Scientist: The target is a type II toxin-antitoxin system RelE/ParE family toxin from the Terrabacteria group: MLLTYRVENANRRVEKQILRLPRQVRNRVARAILELETNPRPHRCKKLVDDIYRVRVGRYRVIYKIFDSEKLVLIGKVARRSEDTYSDIKELF

The starting nanobody, numbered sequentially like the target, is: EVQLVESGGGVVQPGGSLRLSCVASRIIVRLYNMAWYRQTPGNQRDWLATISFRDRTNYADSVKGRFTVSRDNAKNTVYLQMNSLRPEDTALYYCRDLNREYWGQGTLVTVSS

Modelled complex:
């Protein structure tokens, strides 16, 4: 039986971040997010804090939280790498 | 402080139905991803169903087709409709705000003849 995670956007802000991406970037981000369904910790991911991780997609980052027992991933932010701030990462969700 | 209060549990015969309610305060359920879990003694809490802020629903295989999660934003309430109940559905049922990691106190469901 395959281990599959469900992926959800954390809130409306994330949804808008994805929709505002240029089409080619949006397609690549969508593909990367779909890959999290079968592998929430791909080789290229980085653990940021607690159960919060990041993957890069070109010049963009996808910040997400993993709920292993629930088989769930919440997407907390999609933004360009240069827009990284030191704000409270937990408030993204 | 955020509070989630579950209700609607009780004793029911196999094959019966119950509707659980989770009333929230100090959060607006429409803005967040909400979920239902259950727990039996000595075991971890099992995820059952999620309703996203866009009303997208997902279910654990064990309850798919029998349980339905829904939301009434006017009442700030999340529901779990449970049909075709079985003895193995006996558990303490919890509502959870997945974004902010808040949990309710639970409501007990007992399925027995």
């Amino acid at each position: 039986m395959l281990l599959t995670y469900r992926v959800e956007n954390a809130n409306r802000r994330v949804e808008k971040q994805i929709l505002r991406l240029p089409r080619q970037v949006r397609n690549r981000v969508a593909r990367a997010i779909l890959e999290l369904e079968t592998n929430p910790r791909p080789h290229r991911c980085k653990k940021l804090v607690d159960d919060i991780y990041r993957v890069r997609v070109g010049r963009y980052r996808v910040i997400y939280k993993i709920f292993d027992s629930e088989k769930l991933v919440l997407i907390g932010k999609v933004a360009r790498r240069s827009e990284d701030t030191y704000s409270d990462i937990k408030e993204l969700f | 402080e955020v509070q989630l209060v579950e209700s609607g549990g009780g004793v029911v015969q196999p094959g019966g139905s119950l509707r659980l309610s989770c009333v929230a305060s100090r959060i607006i359920v429409r803005l967040y991803n909400m979920a239902w879990y259950r727990q039996t003694p000595g075991n971890q809490r099992d995820w059952l169903a999620t309703i996203s802020f866009r009303d997208r629903t997902n279910y654990a295989d064990s309850v798919k087709g029998r349980f339905t999660v829904s939301r009434d934003n006017a009442k700030n309430t999340v529901y779990l409709q449970m049909n075709s109940l079985r003895p193995e559905d006996t558990a303490l049922y919890y509502c959870r705000d997945l974004n902010r990691e808040y949990w309710g106190q639970g409501t007990l469901v007992t399925v027995s003849s």

Colleague: All structures and binding effects here are computed, not measured, and may be mistaken.

Scientist: The first design combines F53Y in CDR2 and L98V in CDR3. The binder's Phe53 lies against target residues Asn9 to Arg12, and its Leu98 against the target's Phe67.

Colleague: The modelled interface deteriorates, with no reliable placement of the binder. An added hydroxyl or a shorter side chain could disturb packing, but the effects can't be separated.

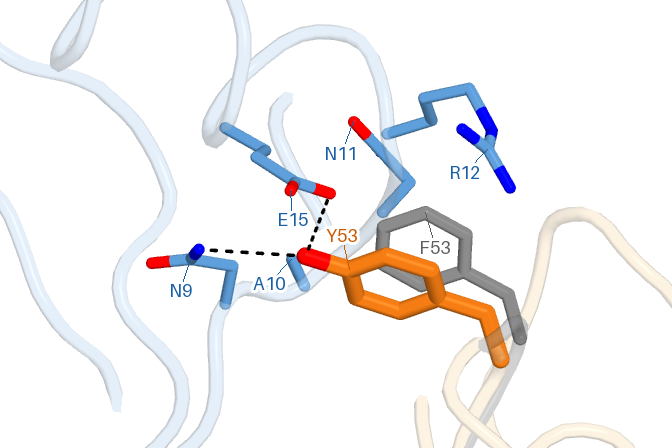
F53Y beside target Asn9 to Arg12 and Glu15, with the old side chain gray, the new one orange and target residues blue. Only one of the repeated predictions is pictured each time, with dashes for its possible hydrogen bonds; some don't hold up in repeat predictions, and the text doesn't count them.

Scientist: What about N33K in CDR1? Asn33 hydrogen-bonds to the target's backbone at Asn9 and Ala10.

Colleague: Predicted binding is reduced, and the docking becomes uncertain. Lysine is probably too long to reproduce the compact amide's bonds.

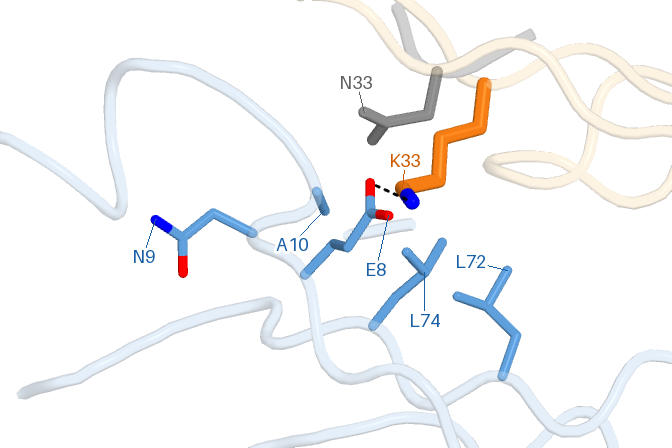
N33K near target Asn9, Ala10 and Leu74.

Scientist: In CDR2, Arg56 forms a salt bridge with the target's Glu8. How does R56K fare?

Colleague: It is predicted to destabilize the complex, and no clear binding mode emerges. The charge remains, so arginine's reach and broad guanidinium group may matter.

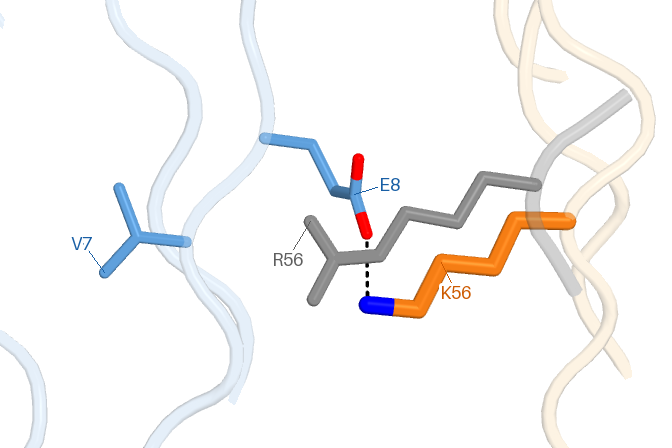
R56K near target Val7 and Glu8.

Scientist: Next come F53T and N58E, both in CDR2. Phe53 covers the target's Asn9 to Arg12, while Asn58 rests against its Arg6.

Colleague: Together they are predicted to be harmful, leaving the binder's position unresolved. Glutamate might pair with Arg6, but threonine gives up a broad aromatic surface. Neither substitution is isolated.

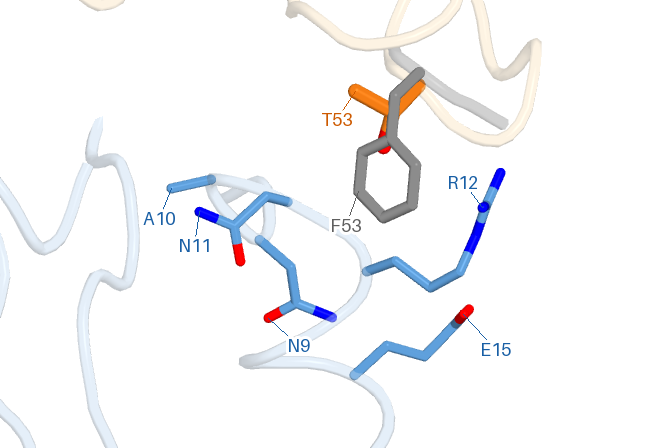
F53T laid onto the earlier design's pose, beside target Asn9 to Arg12 and Glu15.

Scientist: And S52K? This CDR2 serine sits against the target's Glu8.

Colleague: The modelled interface deteriorates, and the binder finds no dependable fit. Although the charges are complementary, there may be too little room for lysine.

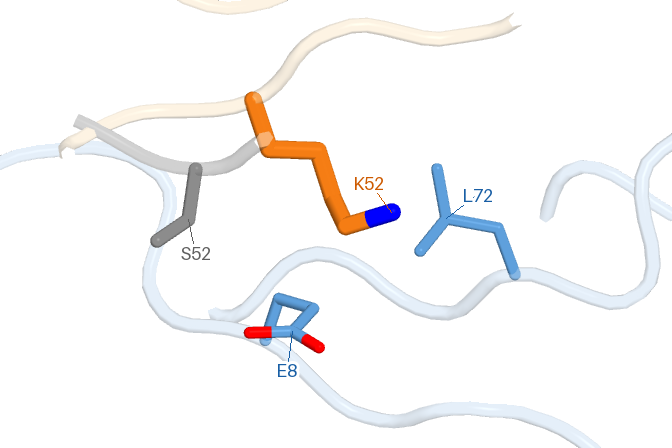
S52K near target Glu8 and Leu72.

Scientist: What does R100W do in CDR3, where Arg100 only grazes the target's Phe93?

Colleague: It is predicted to be damaging, and the arrangement becomes uncertain. A bulky, rigid ring may suit this edge less than a flexible, charged chain.

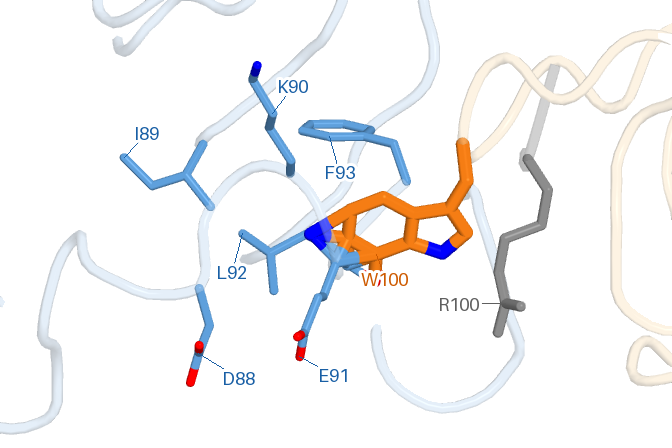
R100W beside target Asp88 to Phe93.

Scientist: Arg54 in CDR2 forms a salt bridge with the target's Glu15 but also lies near its positive Arg12. What happens with R54S?

Colleague: Predicted binding is reduced, with no trustworthy structure. The salt bridge is probably worth more than relief from the repulsion.

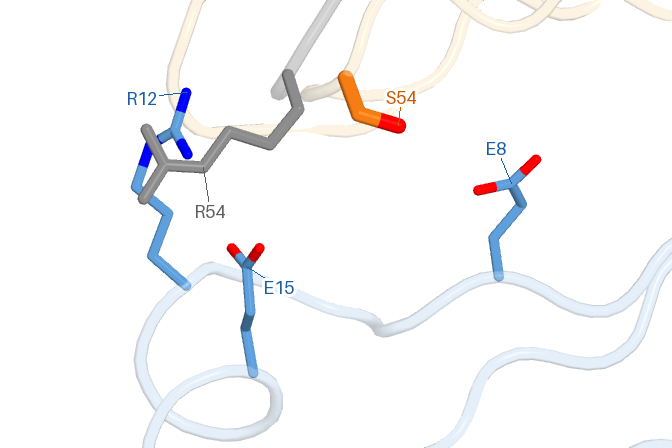
R54S near target Glu8, Arg12 and Glu15.

Scientist: Now take Y59L with L98F. Tyr59 in CDR2 has no lasting target contact, and Leu98 meets the target's Phe67.

Colleague: The pair is predicted to destabilize the complex, leaving its geometry unclear. Phenylalanine may crowd Phe67, though either substitution could be responsible.

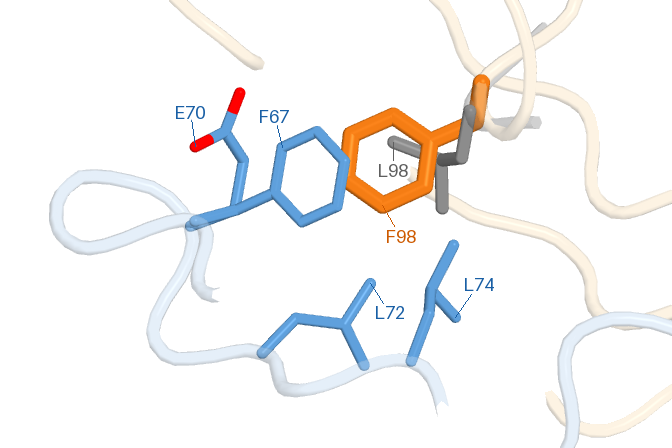
L98F near target Phe67, Glu70, Leu72 and Leu74.

Scientist: What about Y59L with E101G? Tyr59 makes no steady contact, while Glu101 in CDR3 forms a salt bridge with the target's Lys65.

Colleague: The modelled interface improves greatly, and this becomes the baseline. Neither new residue holds a target contact. The binder's Asn99 gains a backbone hydrogen bond to Lys65, while its Asn33 loses the bond to the target's Asn9. Glycine may let CDR3 settle differently, but Leu59 could also contribute.

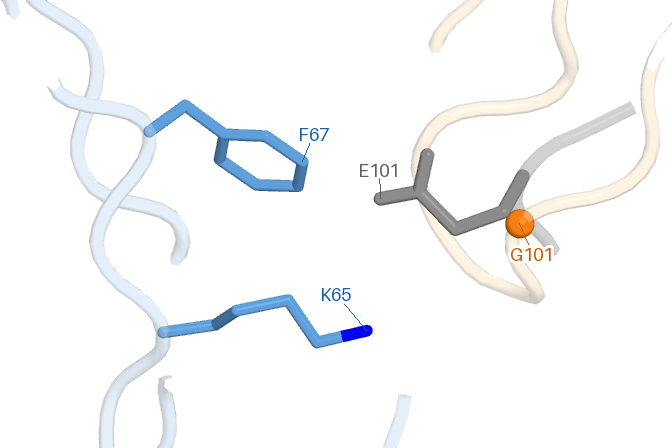
E101G near target Lys65 and Phe67.

Scientist: On that baseline, how do L98F and R100K fare? Leu98 contacts the target's Phe67, and Arg100 brushes its Glu91 and Phe93.

Colleague: Predicted binding is sharply reduced, and the binder can't be placed reliably. Both designs containing Phe98 fall behind, which casts suspicion on that ring.

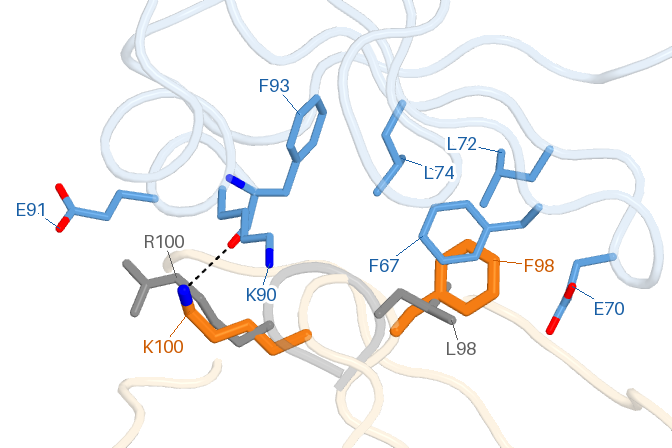
L98F and R100K near target Phe67, Leu74, Glu91 and Phe93.

Scientist: And L98H alone, replacing the leucine against the target's Phe67?

Colleague: That is predicted to be very damaging, with no settled docking. This hydrophobic spot seems to prefer leucine's shape and nonpolar surface to a polar ring.

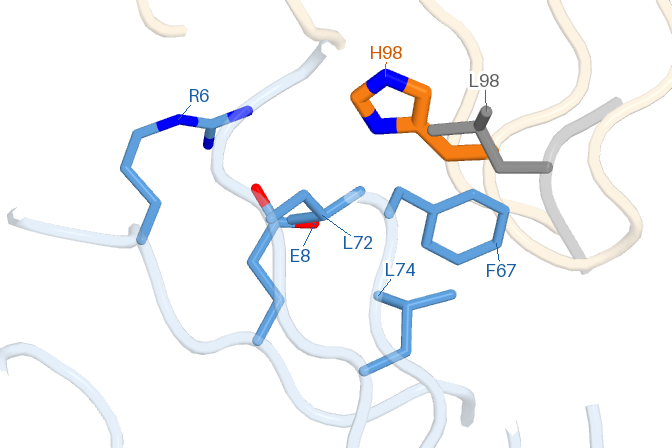
L98H near target Phe67, Leu72 and Leu74.

Scientist: Next is R56K with N99K. Arg56 pairs with the target's Glu8. Asn99 in CDR3 hydrogen-bonds to the target's backbone at Ala10 and Phe93, rests on Phe93, and bonds to Lys65 through its own backbone.

Colleague: The modelled interface deteriorates badly, and the orientation is uncertain. R56K is already unfavorable alone, so Lys99's share is unknown, though it probably can't replace the amide's bonds.

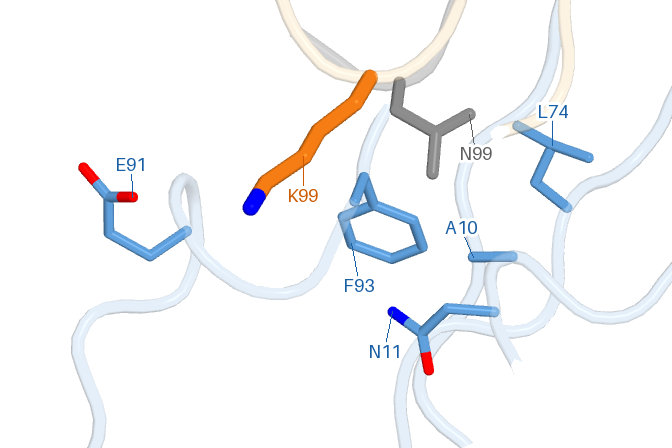
N99K near target Ala10, Asn11, Glu91 and Phe93.

Scientist: What if N99I alone replaces that asparagine, with its bonds to the target's Ala10, Lys65 and Phe93?

Colleague: It is predicted to destabilize the complex severely, and no convincing fit appears. Isoleucine's side chain can't hydrogen-bond, which likely leaves target backbone groups without a partner.

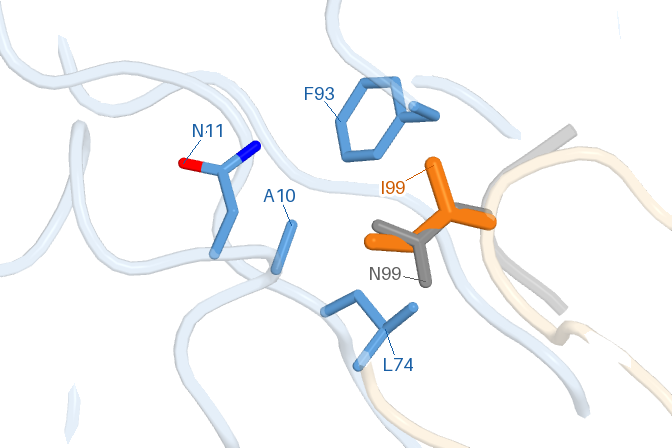
N99I near target Ala10, Asn11, Leu74 and Phe93.

Scientist: How about R100K by itself? Arg100 only skims the target's Glu91 and Phe93.

Colleague: It is predicted to be advantageous and joins the baseline. Lys100 hydrogen-bonds to the backbone of Phe93, while the binder's Asn99 loses its bond there. The slimmer lysine may fit the target's C-terminus better. This also points to L98F as the problem in their earlier pairing.

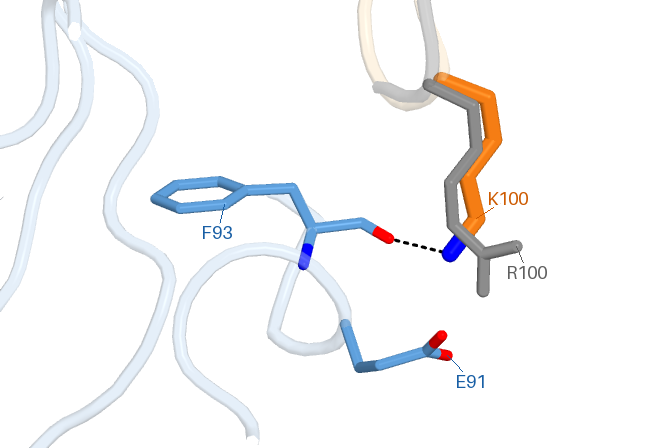
R100K near target Glu91 and Phe93.

Scientist: What does R56F do? Arg56 both lies along the target's Glu8 and forms a salt bridge with it.

Colleague: Predicted binding is reduced. Phe56 hardly reaches Glu8 and offers no charge. Taken with the lysine result, this suggests the site needs arginine's shape and charge together.

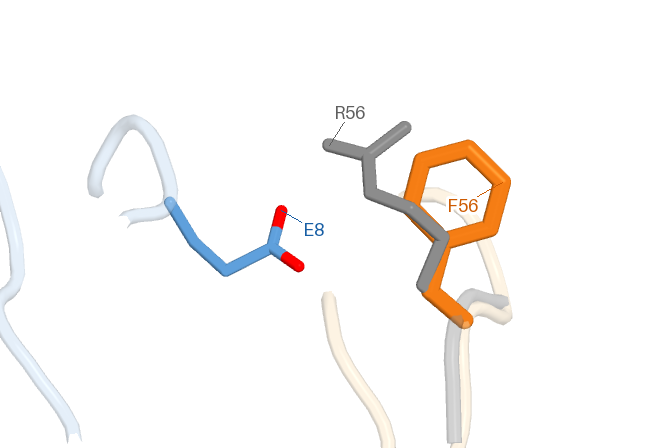
R56F beside target Glu8.

Scientist: And K100H, replacing the lysine bonded to the target's Phe93 backbone?

Colleague: The modelled interface deteriorates. His100 just grazes Phe93 and the hydrogen bond is gone, perhaps because histidine is shorter and mostly uncharged.

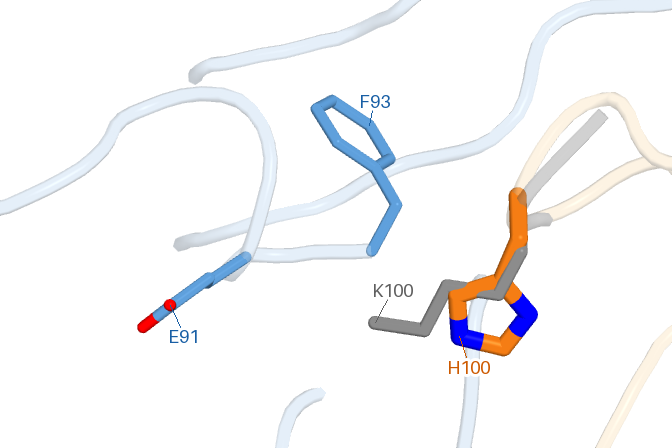
K100H near target Glu91 and Phe93.

Scientist: Ser52 sits against the target's Glu8. What happens with S52D?

Colleague: It is predicted to be very harmful, leaving no well-defined complex. Aspartate would likely repel Glu8. Since lysine also fares poorly, a small neutral residue seems to suit this position.

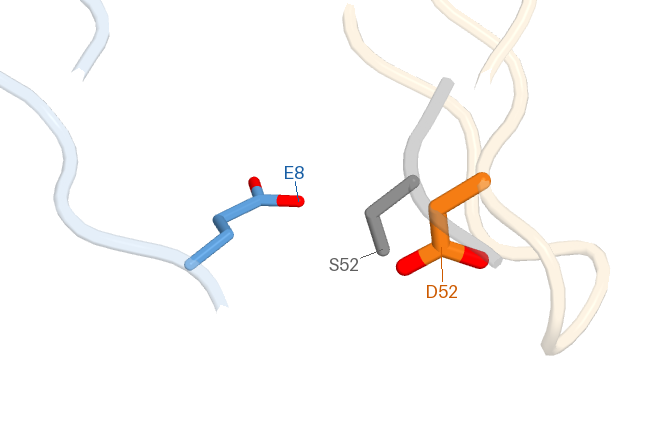
S52D beside target Glu8.

Scientist: In CDR1, Tyr32 has only glancing contact with the target's Phe93. How does Y32R fare?

Colleague: Predicted binding is improved, so Arg32 enters the baseline. It makes no persistent target contact, and the binder's Lys100 loses its bond to Phe93. The contacts don't explain the gain.

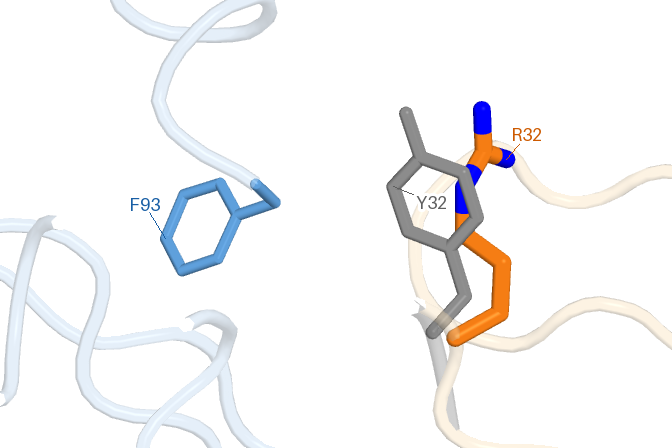
Y32R near target Phe93.

Scientist: What about L59Y with K100F? Leu59 has no steady target contact, and Lys100 now lightly touches the target's Lys90, Glu91 and Phe93.

Colleague: The modelled interface deteriorates greatly. Phe100 rests on Phe93, and the binder's Asn99 gains hydrogen bonds to Lys65 and Phe93, but its Thr57 loses a backbone bond to the target's Arg6. Restoring Tyr59 may shift CDR2, or position 100 may again disfavor a ring. The two can't be separated.

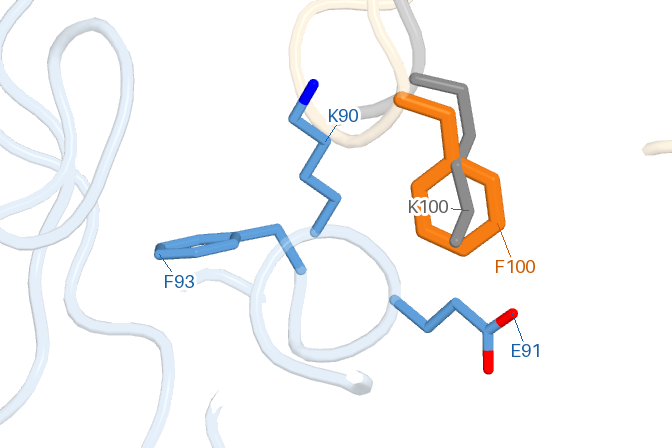
K100F near target Lys90, Glu91 and Phe93.

Scientist: Which design comes out best overall?

Colleague: The one carrying Y32R, Y59L, R100K and E101G. Its predicted binding is greatly improved over the start, and its interface is modelled with confidence: EVQLVESGGGVVQPGGSLRLSCVASRIIVRLRNMAWYRQTPGNQRDWLATISFRDRTNLADSVKGRFTVSRDNAKNTVYLQMNSLRPEDTALYYCRDLNKGYWGQGTLVTVSS

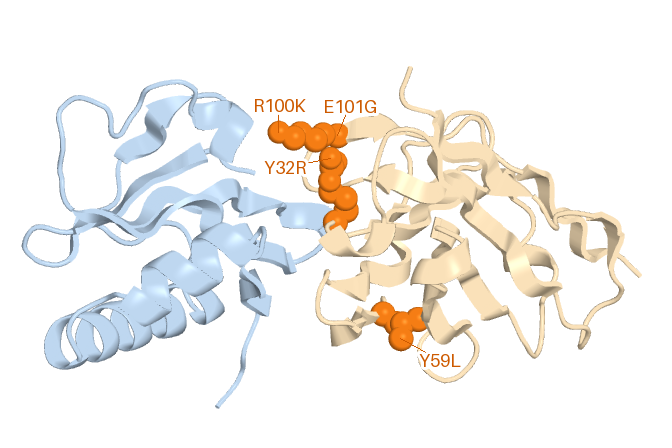
The final complex, with the target pale blue, the binder pale orange and side chains that differ from the start as orange spheres.

Scientist: What does this target want from a binder?

Colleague: The predictions favor asparagines at binder positions 33 and 99, bonding to the target's Ala10 backbone, and arginines at 54 and 56, pairing with its Glu15 and Glu8. They favor a small neutral Ser52 beside Glu8 and a nonpolar Leu98 against Phe67.

The binder's Phe53 covers target Asn9 to Arg12, though it is never changed alone. Binder Thr57 and Asn58 meet the target's Arg6, while Tyr37, Trp47 and Arg96 engage its Glu70. Of these five, only Asn58 is varied, and only in a pair.

The predicted gains come from the margins: Arg32, Lys100, and Leu59 together with Gly101. The predictions argue against a charge at 52, rings at 98 or 100, and replacing Asn33, Asn99, Arg54 or Arg56, even when lysine keeps the charge at 56.